# Nanobody substitutions against a Vagococcus fluvialis protein

The target was the saccharopine dehydrogenase NADP-binding domain-containing protein of Vagococcus fluvialis.

Target sequence: MKNKLLIIGGHGAVGSIILKDLIRKGIPESKIVIAGRNKEKMAAFIKKEKLAIDYLTLDIHQPVDKEVLKDIRMILMCIDQVGTEFVSELINLKIDYVDIYS

Starting nanobody, numbered sequentially along the chain: EVQLVESGGGVVQPGGSLRLSCVASRITVSTTGMAWYRQTPGNQRDWLATIFRNGDTVYADSVKGRFTVSRDNAKNTVYLQMNSLRPEDTALYYCRDLNTDYWGQGTLVTVSS

This is the structural model for those sequences.
């Protein structure tokens, strides 16, 4: 079921601000997942913020496992590096994509 | 609809142990994160522990070292092992699926001499 928002870098400086703002504006935590390379930092962030969200370990510069993204409707990119192959894969999967860094 | 049924609560003396169970239906526990909460009358539910989709765990400082969350995929069940129980652990205990806003009915734990 494609109903989740994935925030890549959601535990980072910019991503955390956006995540908290979305929750404050009424987006349920059950609709939000964060992703990044460092699972320890993501788990620590979730604990610190007492969030009821899961995380995905994901490196955008490696081939993506499509099964991992099967429930994702939209990706917010909150890190400054994007591989062209990753974005092309999102188009093929019909996943909406927003990059805050351009 | 996702259903979560907590069990294993009871009355135990301080220093005792209990193992709570959360049996899930309509979801597979290995594909979602699961969390435990507790609630005393007049207060909001307090987060205790999370087991993430990948099996990693985090604990609230108040229970770290005393409580252990685990998962049995064959039984589609998440557990909370509670050791060194204290009177302040008396509460209604709930499990939660991180993919939904559903809560179980809770299971009551009373720690009393």
């Amino acid at each position: 079921m494609k109903n989740k928002l994935l925030i890549i870098g959601g535990h980072g400086a910019v991503g955390s601000i956006i995540l908290k703002d979305l929750i404050r504006k009424g987006i349920p935590e059950s609709k939000i997942v964060i992703a990044g390379r460092n699972k320890e930092k993501m788990a620590a962030f979730i604990k610190k913020e007492k969030l009821a969200i899961d995380y995905l370990t994901l490196d955008i510069h490696q081939p993506v496992d499509k099964e991992v993204l099967k429930d994702i409707r939209m990706i917010l990119m909150c890190i400054d590096q994007v591989g062209t192959e990753f974005v092309s894969e999102l188009i093929n999967l019909k996943i909406d994509y927003v990059d805050i860094y351009s | 609809e996702v259903q979560l049924v907590e069990s294993g609560g009871g009355v135990v003396q301080p220093g005792g142990s209990l193992r709570l169970s959360c049996v899930a239906s309509r979801i597979t526990v290995s594909t979602t994160g699961m969390a435990w909460y507790r609630q005393t009358p007049g207060n909001q539910r307090d987060w205790l522990a999370t087991i993430f989709r990948n099996g990693d765990t985090v604990y609230a400082d108040s229970v770290k070292g005393r409580f252990t969350v685990s998962r049995d995929n064959a039984k589609n069940t998440v557990y909370l092992q509670m050791n060194s129980l204290r009177p302040e652990d008396t509460a209604l205990y709930y499990c939660r699926d991180l993919n939904t806003d559903y809560w179980g009915q809770g299971t009551l734990v009373t720690v009393s001499s």

All structures and binding effects here were predicted by computation, and none was measured.

## 1. N54I/D56K

This CDR2 pair was strongly disfavored relative to the starting design, the first incumbent. Binder Asn54 and Asp56 had both hydrogen-bonded to target Tyr55, and Asp56 had formed a salt bridge with target Lys39. The mutant could not be placed reliably. Isoleucine has no hydrogen-bonding side chain, and lysine would bring a like charge near Lys39, so either may have been responsible.

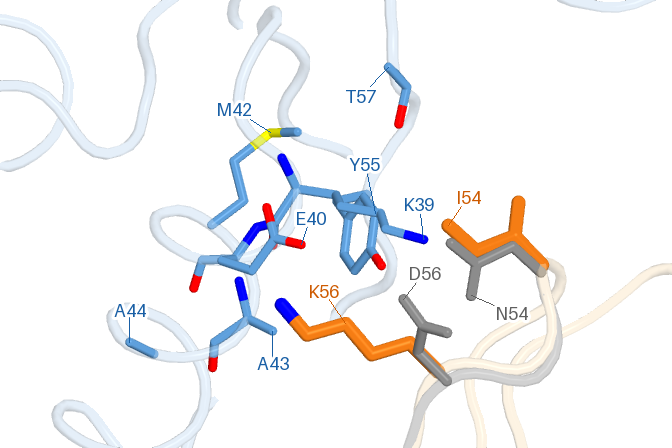
N54I/D56K overlaid on the incumbent's pose near target Lys39 and Tyr55, with old side chains gray, new ones orange and target residues blue. Dashes in these pictures mark polar contacts in a single prediction; some don't hold up in repeat predictions, and the text doesn't count them.

## 2. F52N/D56H

With F52N/D56H, the modelled interface deteriorated sharply. Binder Phe52 in CDR2 had rested against target Ala43, Ile46, Asp54 and Tyr55. No dependable pose emerged, plausibly because asparagine offered less nonpolar surface and histidine lacked the negative charge suited to target Lys39. The effects could not be separated.

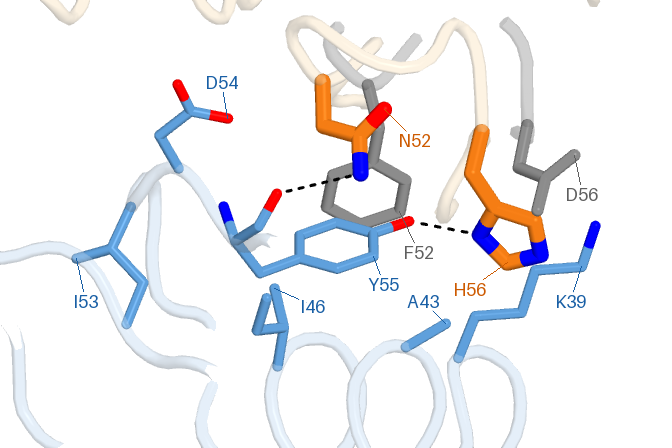
F52N/D56H beside target Lys39, Ala43, Ile46, Asp54 and Tyr55.

## 3. N99R

N99R, in CDR3, was predicted to be highly damaging. Binder Asn99 had hydrogen-bonded to target Lys4, whereas the mutant's binding mode was uncertain. A long, positive side chain was probably a poor neighbor for that lysine.

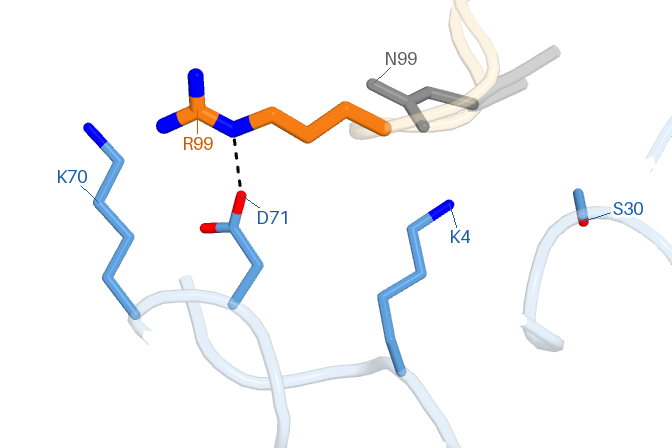
N99R near target Lys4, Ser30 and Asp71.

## 4. L98Y

The calculation favored L98Y, which became the incumbent. Like the leucine before it, binder Tyr98 in CDR3 lay against Ala52 and Ile53 in a target loop. The partners did not change, but the broad ring may have covered these nonpolar residues more fully.

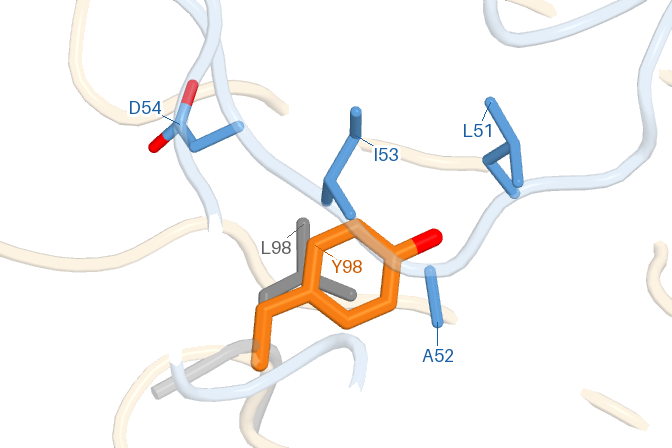
L98Y against target Leu51, Ala52, Ile53 and Asp54.

## 5. G33A/N99S

G33A/N99S improved the modelled interface, and both substitutions were carried forward. In CDR1, binder Ala33 kept the glycine's backbone hydrogen bond to target Asp54 and added nonpolar contact with it. Binder Ser99 preserved the hydrogen bonding that asparagine had made to target Lys4. The added methyl group offered a possible explanation, but neither substitution was tested alone.

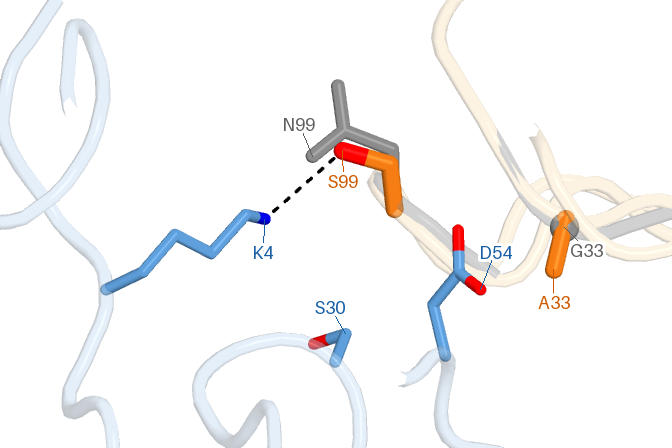
G33A/N99S near target Lys4, Ser30 and Asp54.

## 6. D101L

D101L was disfavored by the calculation. Binder Asp101 in CDR3 had only grazed target Ser30, while leucine settled against it. Elsewhere, binder Arg53 gained a salt bridge to target Asp71, but binder Ser99 lost its backbone hydrogen bond to target Lys4. That loss may have outweighed the gains.

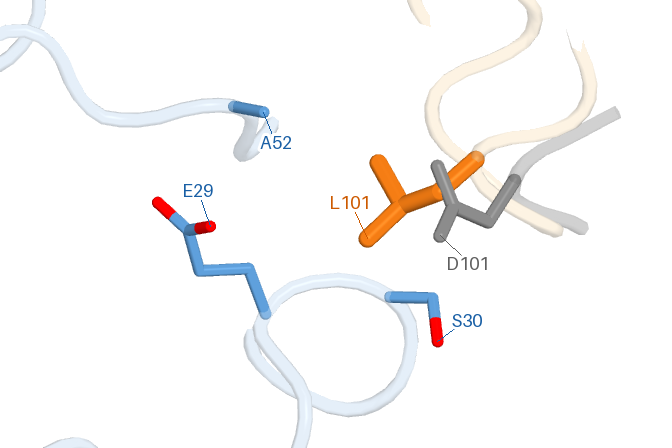
D101L beside target Glu29, Ser30 and Ala52.

## 7. T100Y

T100Y was predicted to be tolerated, with no clear advantage, so the incumbent stayed. Threonine and tyrosine alike made only marginal contact with target Ser30, suggesting that this CDR3 position contributed little. The salt bridge from binder Arg53 to target Asp71 appeared again, without evident benefit.

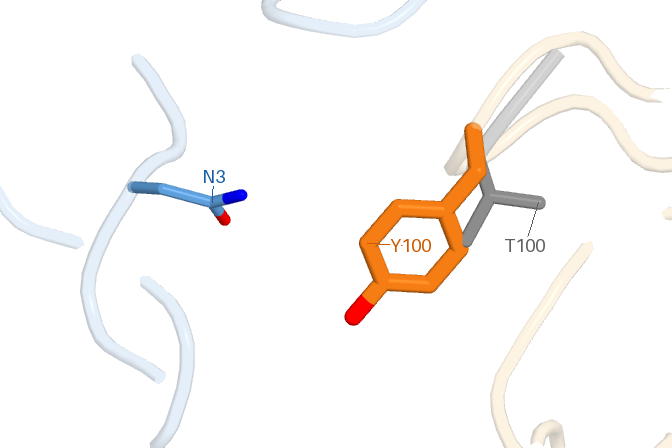
T100Y near target Asn3.

## 8. D56W

The calculation strongly disfavored D56W. Binder Asp56 had nestled against target Lys39, paired with its charge and hydrogen-bonded to target Tyr55. The bulky, neutral tryptophan yielded no trustworthy pose. Unlike the earlier pairs, this mutant isolated position 56 and suggested that a compact acid suited it.

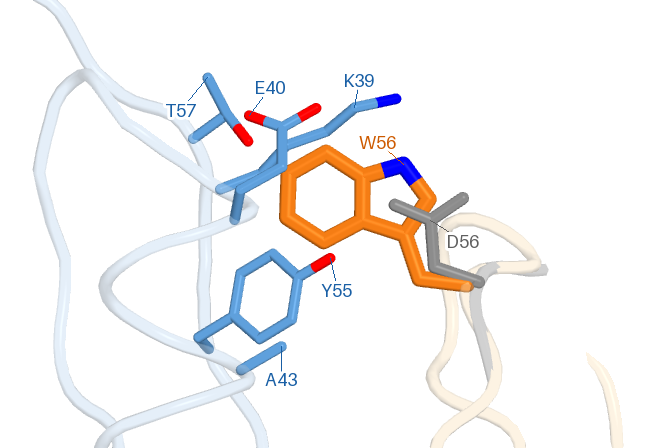
D56W overlaid on the incumbent's pose near target Lys39, Ala43 and Tyr55.

## 9. D101Y

D101Y caused a severe deterioration of the modelled interface. The binder's aspartate had scarcely reached target Ser30, yet the mutant could not be positioned with confidence. So faint an original contact did not explain the size of the effect.

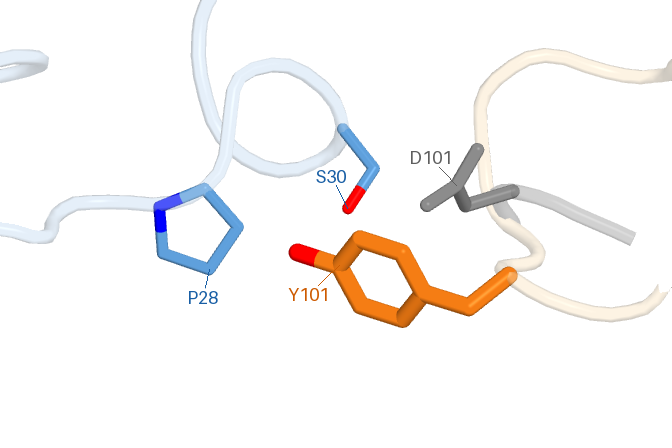
D101Y overlaid on the incumbent's pose near target Pro28 and Ser30.

## 10. F52I

On its own, F52I was predicted to be very damaging. Binder Ile52 still touched target Asp54 and Tyr55, but no longer reached Ala43 and Ile46 on the target helix. The pose shifted: binder Ala33 lost its backbone hydrogen bond to target Asp54, and binder Asn54 let go of target Tyr55.

Binder Thr31 gained a backbone hydrogen bond to target Lys4, and binder Arg53 paired with target Asp71 while coming close to the like charge of Lys4. Hydrophobicity alone appeared insufficient at position 52, where the ring's reach probably mattered.

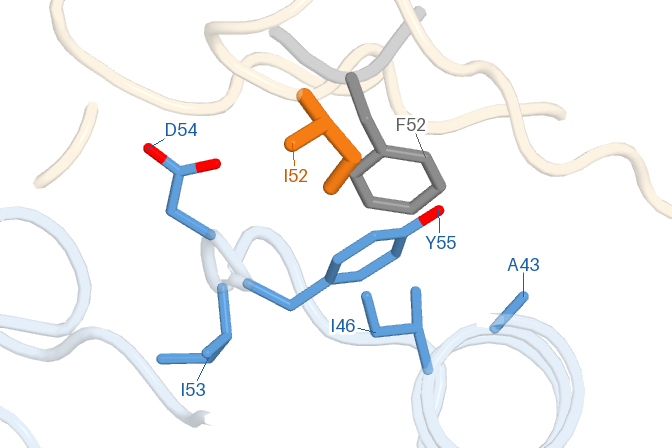
F52I among target Ala43, Ile46, Asp54 and Tyr55.

## 11. R53N

R53N, in CDR2, was heavily disfavored. Binder Arg53 had lain along target Asp54 and Leu56, holding Asp54 through a salt bridge and a backbone hydrogen bond. No reliable complex was obtained with asparagine, which presumably lacked both the charge and the length for this role.

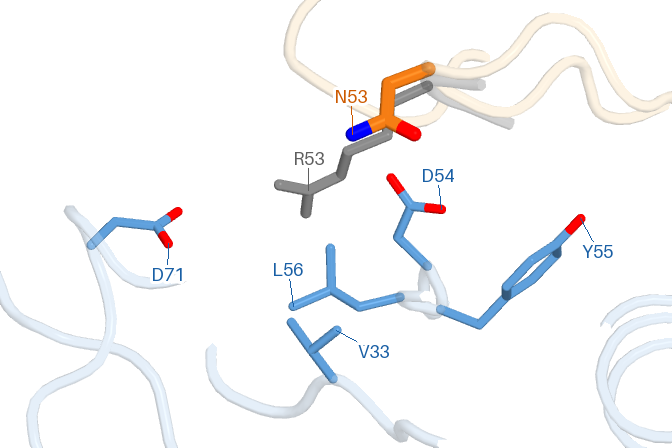
R53N overlaid on the incumbent's pose near target Asp54, Leu56 and Asp71.

## 12. A33F/S99N

The modelled interface deteriorated greatly with A33F/S99N. Binder Ala33 had sat against target Asp54 and binder Ser99 had hydrogen-bonded to target Lys4, but the mutant's placement was unresolved. Because Asn99 had been accommodated in earlier incumbents, crowding by phenylalanine was the likelier cause, although it was not tested separately.

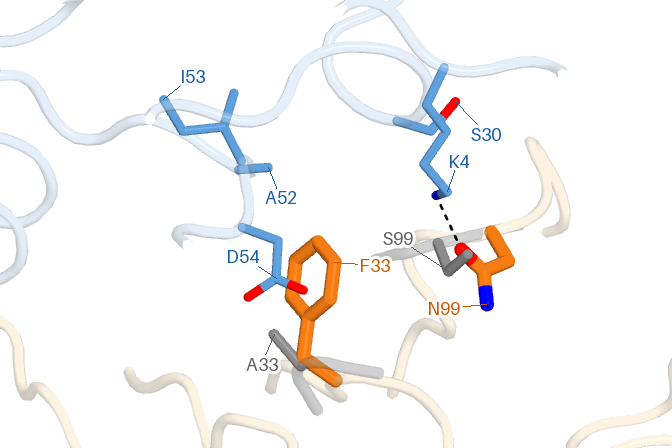
A33F/S99N near target Lys4, Ile53 and Asp54.

## 13. V58L

V58L was predicted to be advantageous and became the incumbent. Binder Val58 in CDR2 had contacted target Lys47, and the longer leucine also reached target Ala43, which binder Phe52 ceased to touch. Better coverage of this helix may have explained the gain. The salt bridge from binder Arg53 to target Asp71 also formed, but it had accompanied neutral and disfavored mutants too.

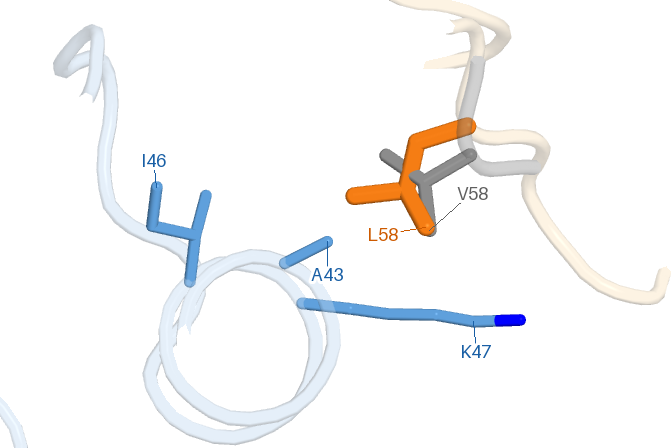
V58L against target Ala43, Ile46 and Lys47.

## 14. D101Y

Repeated on the incumbent carrying Leu58, D101Y was again disfavored, though less severely. Where aspartate had just brushed target Ser30, binder Tyr101 contacted target Glu29, Ser30 and Ala52, hydrogen-bonding to Glu29 and to the backbone of Ala52. These added contacts left the decline unexplained: a more extensive interface was not necessarily a better one.

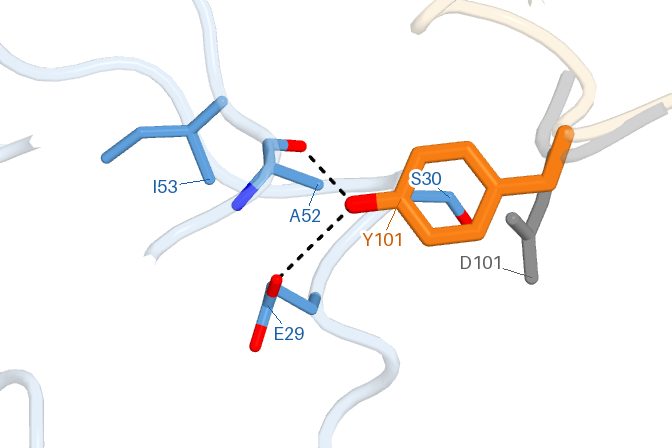
D101Y beside target Glu29, Ser30 and Ala52.

## 15. F52I/Y98R

A large loss in predicted binding followed F52I/Y98R. Binder Phe52 had covered target Ile46, Asp54 and Tyr55, and binder Tyr98 had covered target Ala52 and Ile53. With both rings gone, no credible pose was found. F52I had already been very damaging alone, so the arginine's share remained unknown.

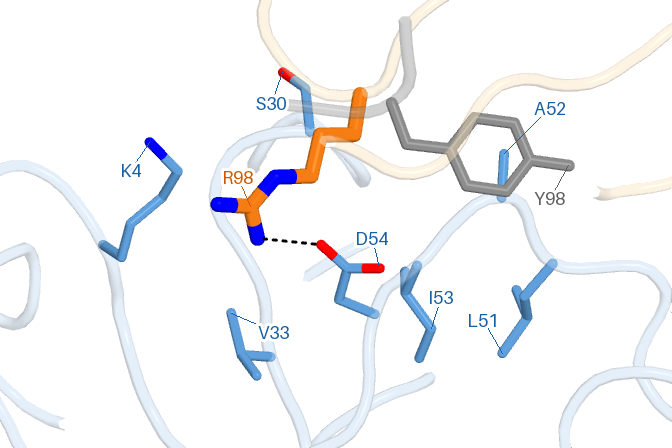
The Y98R substitution near target Leu51, Ala52 and Ile53.

## 16. Y98H

Y98H was predicted to be severely damaging. Binder Tyr98 had leaned on target Ala52 and Ile53, while histidine left the pose uncertain. Since leucine had also been accommodated here, the patch seemed to call for nonpolar surface, which the smaller, more polar histidine ring supplied poorly.

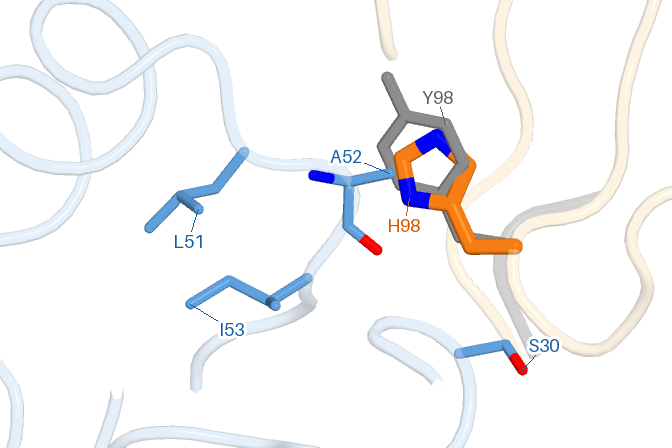
Y98H near target Leu51, Ala52 and Ile53.

## Final design

The best design was mutant 13, carrying G33A/V58L/L98Y/N99S. The calculation favored it strongly over the starting nanobody, and its interface was predicted with confidence.

Final sequence: EVQLVESGGGVVQPGGSLRLSCVASRITVSTTAMAWYRQTPGNQRDWLATIFRNGDTLYADSVKGRFTVSRDNAKNTVYLQMNSLRPEDTALYYCRDYSTDYWGQGTLVTVSS

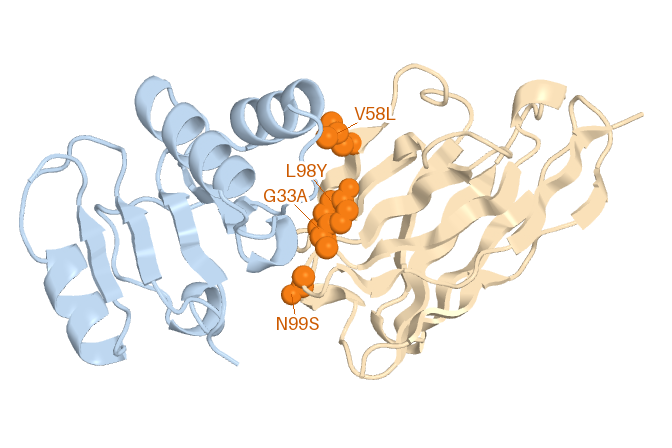
The whole final complex, with the target pale blue, the binder pale orange and side chains that differ from the start as orange spheres.

## What the predictions favor

The predictions favor an interface centered on CDR2. At binder position 52 they prefer phenylalanine, spanning target Ile46, Asp54 and Tyr55. Position 53 suits a long, positive arginine facing target Asp54, and position 56 a compact acid for target Lys39 and Tyr55. Binder Asn54 also hydrogen-bonds to Tyr55, although its importance was never isolated.

Around this core, the calculation favors leucine at binder position 58 against target Ala43 and Lys47, and tyrosine at 98 over target Ala52 and Ile53. Alanine at 33 and a small polar serine at 99 are favored as a pair. Binder Trp47, Tyr59 and Asp61 engage target Lys47 through packing, a backbone hydrogen bond and a salt bridge, respectively, but were not varied.

The predictions argue against removing the ring at binder position 52 or the charges at 53 and 56, and against arginine at 99, histidine at 98 and probably bulk at 33. Tyrosine at 100 offers no predicted gain, and aspartate at 101 is preferred to leucine or tyrosine, even where those touch more of the target.